# A minibinder interface with a Sphingorhabdus lipoprotein

An arginine on a loop of the target, a lipoprotein from Sphingorhabdus, meets the starting 63-residue minibinder through a salt bridge, aromatic packing and hydrogen bonds to the binder's backbone. All structures here are generated computationally, and binding effects are predicted from them rather than measured.

Target sequence: MRWNHLILLPLLALAACVPSKPEPVPQPKPQPAPPAVVEAPKPVRPTGEWIDWPLAPGTWVYRTDARGSLALFGPAGANATVTLRCDRSRSRIYLSVNGSGHSGTFLIRTSSTMKAFEPVQASNEPPYVAAEIMPRDAILDAIAYSRGRFAVEVGGLRPLAIPNWNEISRVVEDCRS

Starting binder: QDLNEDLTDAEYRRAKKIMNKYYGQPDKPDEIAADFAAEGFEVEDPEALAKDSRGFVRYVRRR

In silico complex, binder last:
Amino acid sequence: MRWNHLILLPLLALAACVPSKPEPVPQPKPQPAPPAVVEAPKPVRPTGEWIDWPLAPGTWVYRTDARGSLALFGPAGANATVTLRCDRSRSRIYLSVNGSGHSGTFLIRTSSTMKAFEPVQASNEPPYVAAEIMPRDAILDAIAYSRGRFAVEVGGLRPLAIPNWNEISRVVEDCRS
Amino acid sequence: QDLNEDLTDAEYRRAKKIMNKYYGQPDKPDEIAADFAAEGFEVEDPEALAKDSRGFVRYVRRR
């Protein structure tokens, strides 16, 4: 075996010396492949009214990027459980939930109203199911000003109760200005 | 939590809109109290409210 591996040492310096400015490269997270082992499981539905469900664990984080802005909800160091994105060029807000194998509707519940959307598979790695929401849709105000929380029920996925922190209002306002 | 039940939906929305201005700003209790007072609310412990902005309903009631 020839020892041409010594040439590779100079190549390592090239990667360190030239920061790529044009792209914040979101690295694909090393997630297990979507589980194909189980049948489309019925979601384990918490008992009682959605207002009394345990809140999903995590926090909201707000970021801006080339598309506009987003808020990411979930435990630190994990893929976001929920995202809310303002896409300025499309003039759309996307509410996304981590998961695959969806069916039925994407239902949003708030303390004042509820609304169903058609779910779409938005991403596969990691998998996300999204509702596409017009920036002026009143459901966004209902989410932002819901009393303490809102719920997302996507057919085929575990239903979620999510705290409606300020980051949600920031993303909504970004898509309306 | 009990203060949530005392506010109408419109009052709750106004109160949360005020707190949206002050998230992450725990050192502004006087400004928070002034903004709430201008909207017809009472805040009994503005310093606690400024530090617990996500639990604001515990500190805010109708005047």

That arginine, Arg147, lies near the target's Tyr145, and another stretch of the site runs from Asn164 to Arg170. All residues numbered above 63 belong to the target. Each mutant alters the working design, the best binder so far, and is set aside unless it improves on it.

## The first helix and the N-terminal loop

The first mutant has aspartate in place of Leu7, whose backbone hydrogen-bonds to Arg147, and valine in place of Arg13, which rests against Tyr145. The model suggests that affinity falls far below that of the start. No reliable binding geometry emerges, and the two substitutions cannot be judged separately.

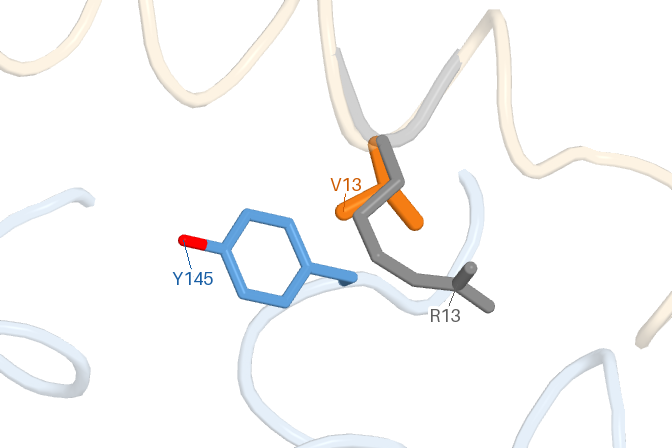
Valine (orange) in place of Arg13 (gray), laid onto the starting pose beside the target's Tyr145 (blue). Only one of the repeated predictions is pictured each time, with dashes for its possible hydrogen bonds; only those that persist from model to model count as bonds in the text.

Isoleucine in place of Arg13 alters the same first-helix contact with Tyr145. The predicted effect on binding is an improvement, and this becomes the working design. Isoleucine still meets the ring, which plausibly suits a compact hydrocarbon partner. Elsewhere, binder Tyr23 gains packing and a hydrogen bond with Glu167, while binder Asn20 loses its packing against Asn166.

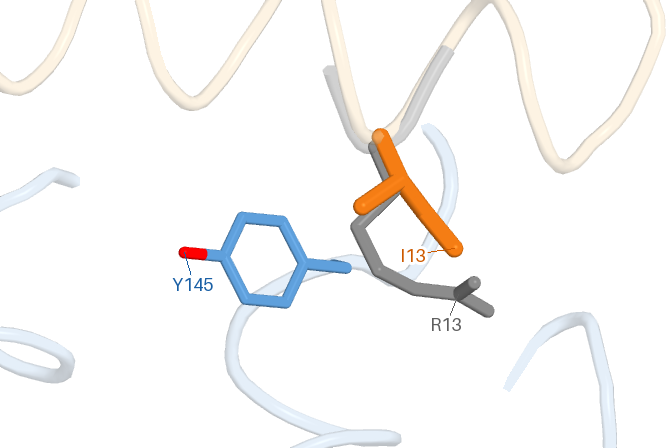
Isoleucine in place of Arg13, beside the target's Tyr145.

Isoleucine in place of Leu7 reshapes a loop residue that holds Arg147 through its backbone. This mutant is predicted to be a weaker binder. The hydrogen bond survives, so the contacts do not explain the loss.

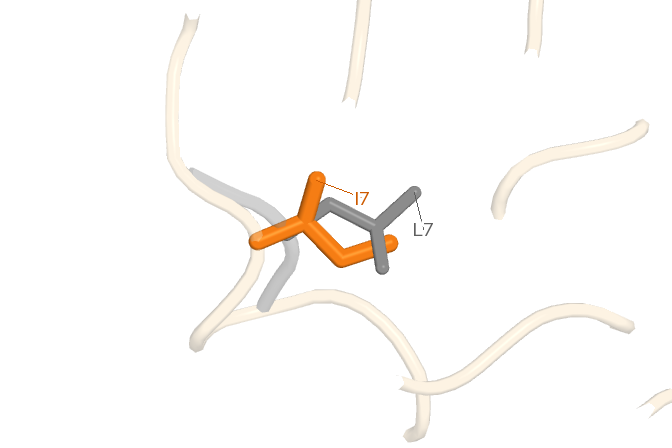
Isoleucine in place of Leu7, with no target residue near enough to show.

Tyrosine in place of Leu3, a loop residue without a lasting target contact, accompanies arginine in place of Ile13, against Tyr145. The pair is expected to loosen binding. Tyr3 finds no steady partner and Arg13 still meets Tyr145, so undoing the earlier gain may account for the result.

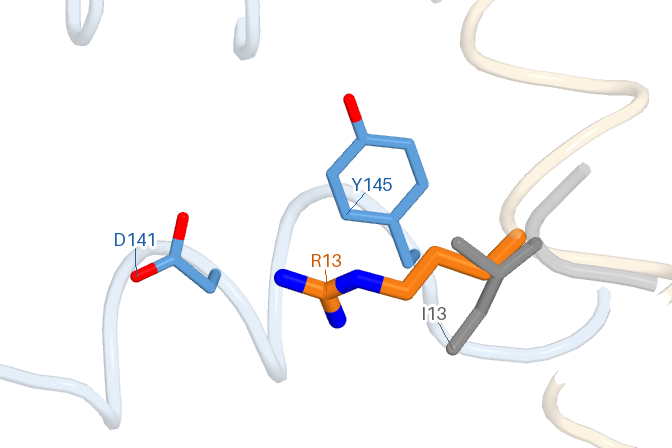
Arginine in place of Ile13, with the target's Asp141 and Tyr145.

## The central face and its flanks

The next mutant has glutamate in place of Lys16, aspartate in place of Asn20 and lysine in place of Arg54. Lys16 hydrogen-bonds to the backbones of Ala144 and Asn164 and leans on Tyr145; Asn20 grazes Tyr145, Asn166 and Ser169; Arg54 lies against Trp165. The model suggests far lower affinity and cannot place the binder reliably. Glutamate cannot donate hydrogen bonds to backbone carbonyls as lysine does, a plausible cause that this combination does not isolate.

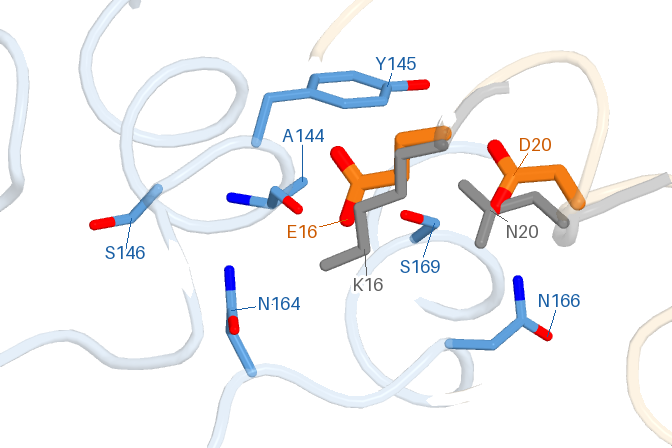
Glutamate in place of Lys16 and aspartate in place of Asn20, overlaid on the earlier pose near Ala144, Tyr145, Asn164 and Ser169.

Serine in place of Tyr12 removes a first-helix ring that lies along Arg147 and hydrogen-bonds to the Gly148 backbone. The computed effect is a large reduction in binding, with no dependable pose. Serine keeps a hydroxyl but is probably too short to reach that backbone or cover the arginine.

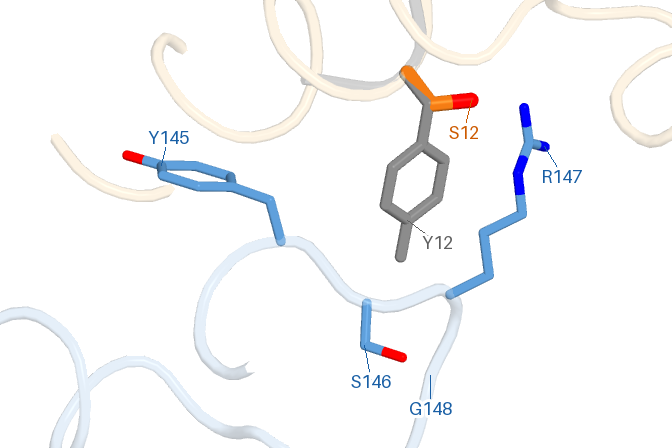
Serine in place of Tyr12, overlaid on the earlier pose beside Tyr145 through Gly148.

Glutamate in place of Asp9, the salt-bridge partner of Arg147, comes with leucine in place of Tyr23, which touches Asn166 and Glu167. The mutant is predicted to be a far weaker binder, and its contacts are uncertain. The longer acid may misalign the bridge, or the lost ring may matter more.

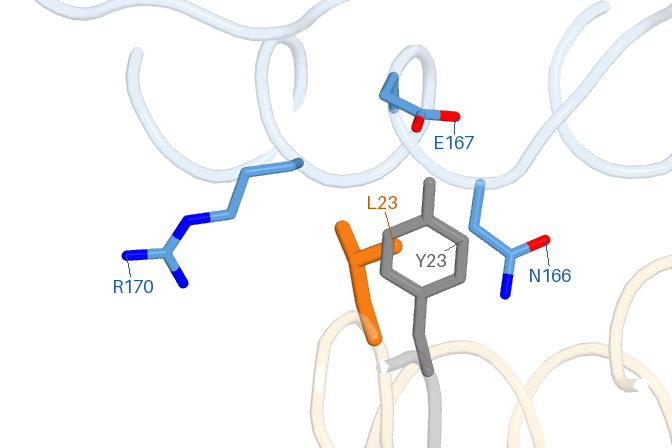
Leucine in place of Tyr23, with Asn166, Glu167 and Arg170.

Valine in place of Tyr12, arginine in place of Lys17 and leucine in place of Arg54 change the partners of the Arg147 loop, Tyr145 and Trp165, respectively. Binding is expected to be much looser, and no convincing complex forms. Given the serine mutant, losing Tyr12 could suffice, although the other substitutions may contribute.

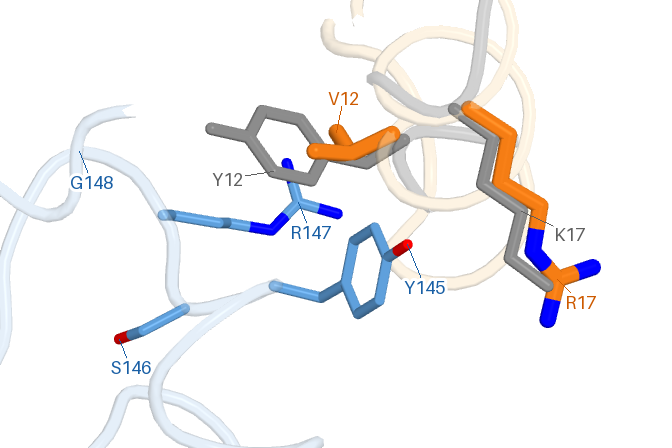
Valine in place of Tyr12 and arginine in place of Lys17, overlaid on the earlier pose beside Tyr145 through Gly148.

Isoleucine in place of Leu7 and alanine in place of Asp9 both alter partners of Arg147. Modelled affinity drops sharply, leaving the pose unresolved. Alanine cannot form the salt bridge, but the isoleucine is already unfavorable alone, so the cost may be shared.

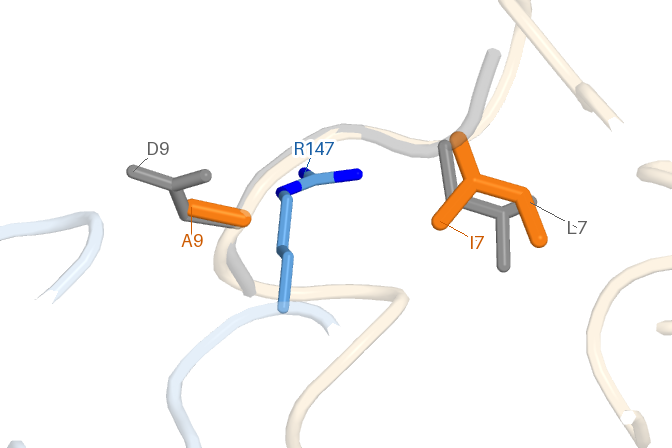
Isoleucine in place of Leu7 and alanine in place of Asp9, overlaid on the earlier pose near Arg147.

Asparagine in place of Tyr12 and alanine in place of Tyr23 remove the rings against Arg147 and against Asn166 and Glu167. The predicted effect is a large reduction in binding, without a trustworthy structure. Neither small side chain is likely to replace the lost aromatic surface.

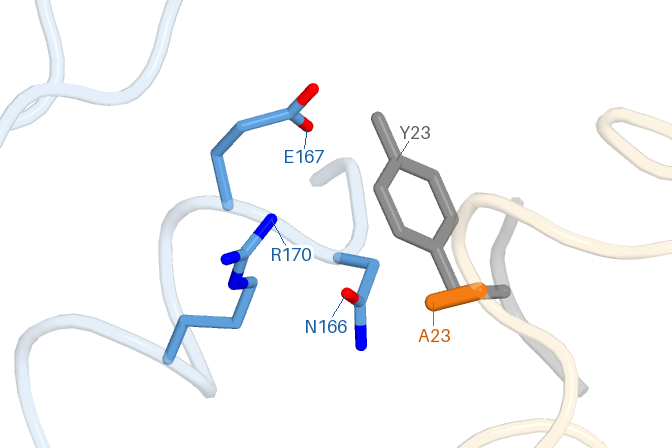
Alanine in place of Tyr23, overlaid on the earlier pose near Asn166, Glu167 and Arg170.

Serine in place of Lys16 changes only the residue that reaches past Tyr145 to the Ala144 and Asn164 backbones. The mutant is computed to be a far weaker binder, with no settled position on the target. Lysine's length and terminal amine probably let it link both stretches of the site, which serine cannot span.

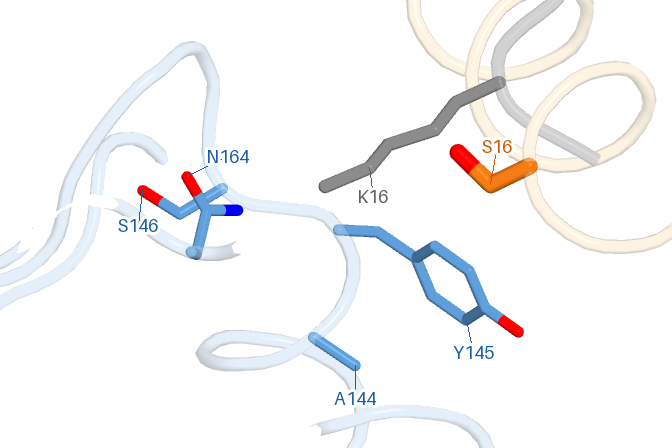
Serine in place of Lys16, with Ala144, Tyr145, Ser146 and Asn164.

Arginine in place of Lys17 keeps a positive charge on a helix residue lying against Tyr145. It is expected to loosen binding. The packing persists, and the contacts offer no clear reason for the difference.

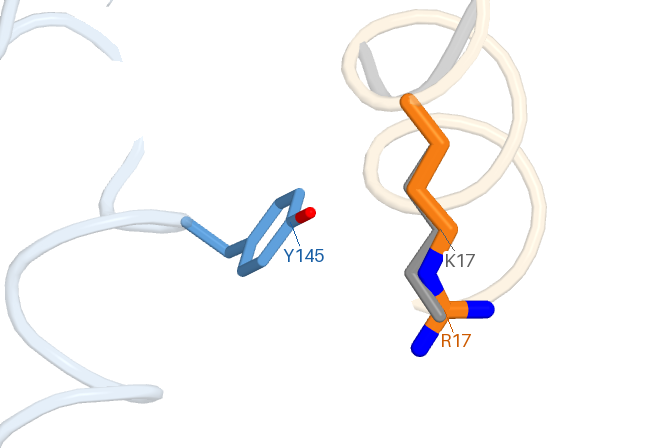
Arginine in place of Lys17, beside Tyr145.

Glutamate in place of Leu7, at Arg147, is combined with leucine in place of Ile13, at Tyr145. The model suggests far lower affinity and yields no credible arrangement. An acid at position 7 recalls the first mutant, but both also change position 13, so the cause remains open.

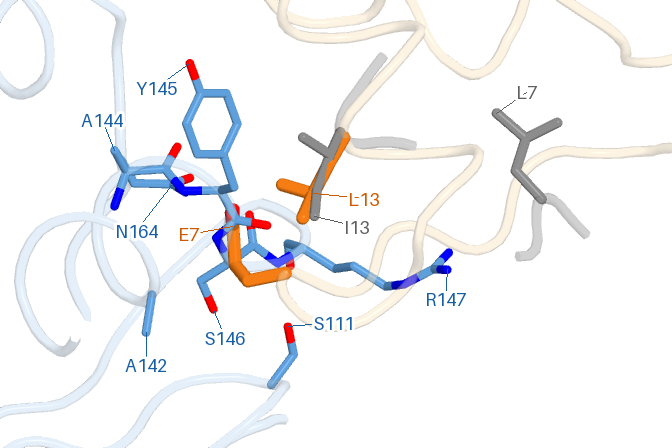
Glutamate in place of Leu7 and leucine in place of Ile13, overlaid on the earlier pose near Ala144, Tyr145 and Arg147.

## The loops around the helix

Another mutant carries aspartate in place of Leu3, phenylalanine in place of Tyr23 and glutamate in place of Asp30. Of these, only Tyr23 steadily touches the target, meeting Asn166 and Glu167 and hydrogen-bonding to the latter. The predicted effect is an improvement, and all three substitutions enter the working design.

Asp3 now lies against Arg147 and forms a salt bridge with it. Phe23 gives up the hydrogen bond but extends its packing to the target's Tyr62 and Arg170, while Glu30, in the second helix, has no steady partner. Hydrogen bonds also appear from the binder's Asn4 backbone to Arg147, Tyr12 to the Ser146 backbone, and Asn20 to Tyr145. Both charge pairing and broader ring contact may help, though neither is isolated.

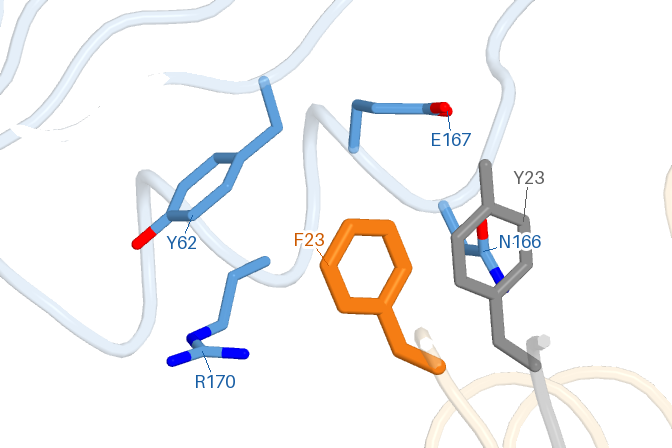
Phenylalanine in place of Tyr23, among the target's Tyr62, Asn166, Glu167 and Arg170.

Proline in place of Glu5, which brushes Arg147, accompanies histidine in place of Arg54, which at this stage meets Trp165 and forms a salt bridge with Glu167. The mutant is predicted to be a stronger binder and becomes the working design. His54 keeps the Trp165 contact without the bridge, Pro5 only skims Arg147, and binder Thr8 loses its backbone hydrogen bond to that arginine. These contacts do not explain the gain; proline may stiffen the loop, or histidine may suit the tryptophan ring.

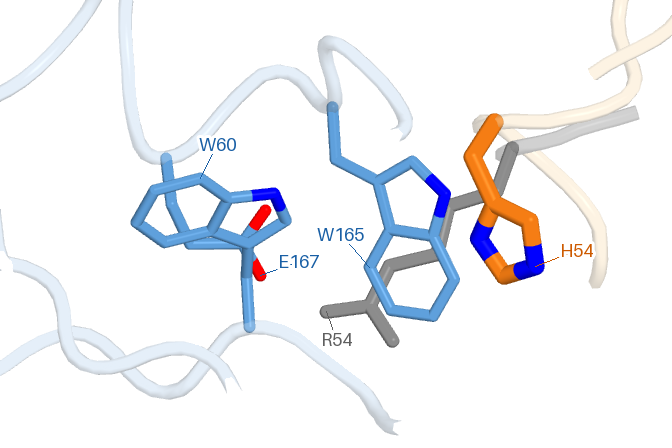
Histidine in place of Arg54, with the target's Trp60, Trp165 and Glu167.

Tyrosine in place of Asn4 and aspartate in place of Leu7 alter residues whose backbones hydrogen-bond to Arg147. The pair is expected to make binding much looser, and the binder's placement becomes uncertain. Either side chain could disturb the loop shape that presents those backbone groups.

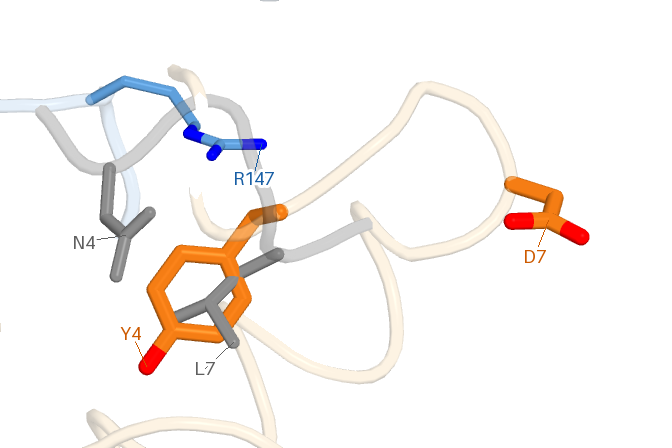
Tyrosine in place of Asn4 and aspartate in place of Leu7, overlaid on the earlier pose near Arg147.

Serine in place of Phe23 removes the ring set among the target's Tyr62, Asn166, Glu167 and Arg170. The model suggests far lower affinity. Serine hydrogen-bonds to Asn166 and still touches Arg170 but loses the target's Tyr62 and Glu167, implying that broad packing is worth more here than a polar bond.

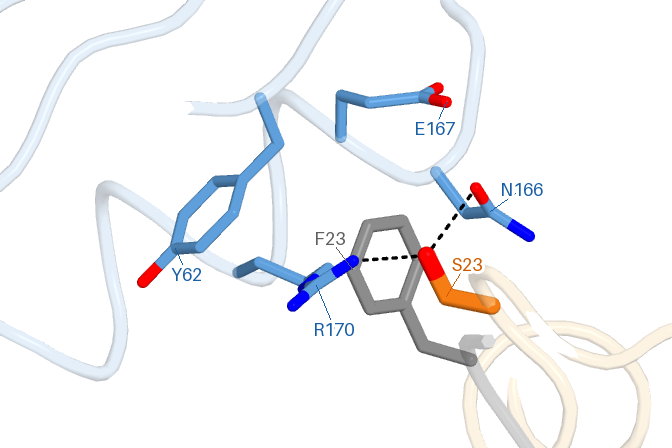
Serine in place of Phe23, among the target's Tyr62, Asn166, Glu167 and Arg170.

## The interface as a whole

The best design overall carries Asp3, Pro5, Ile13, Phe23, Glu30 and His54, and is predicted to bind far better than the start, with a confidently modelled interface.

Final binder: QDDNPDLTDAEYIRAKKIMNKYFGQPDKPEEIAADFAAEGFEVEDPEALAKDSHGFVRYVRRR

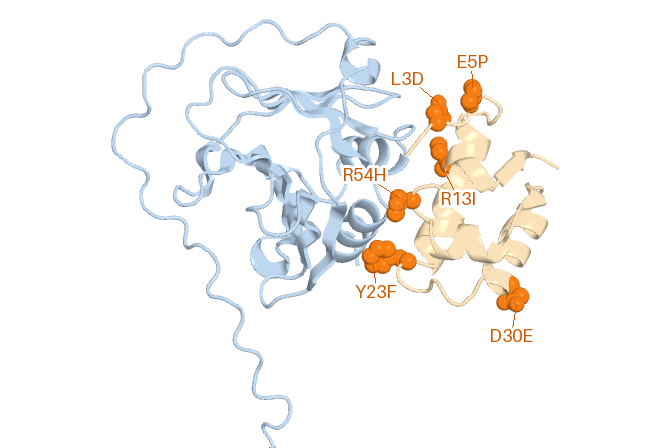
The final complex, with the target pale blue, the binder pale orange and side chains that differ from the start as orange spheres.

The predictions favor a binder that surrounds Arg147 with acids at positions 3 and 9, backbone hydrogen bonds from Asn4 and Leu7, and a tyrosine at 12 that also reaches the target's backbone. Around Tyr145, they favor isoleucine over arginine at 13, lysine over arginine at 17, and a long hydrogen-bond donor, lysine, at 16, with Asn20 supplying further polar contacts. Position 23 calls for an aromatic ring, and histidine at 54 covers Trp165, although Asp3, Pro5, Phe23 and His54 improve on their predecessors only as parts of combinations.

The clearest things to avoid are small side chains at binder positions 12, 16 and 23, where serine alone sharply lowers predicted binding. Leu7 is best retained, as every mutant replacing it fares worse in the model. The same holds for Asp9, with less certainty because it is never changed alone.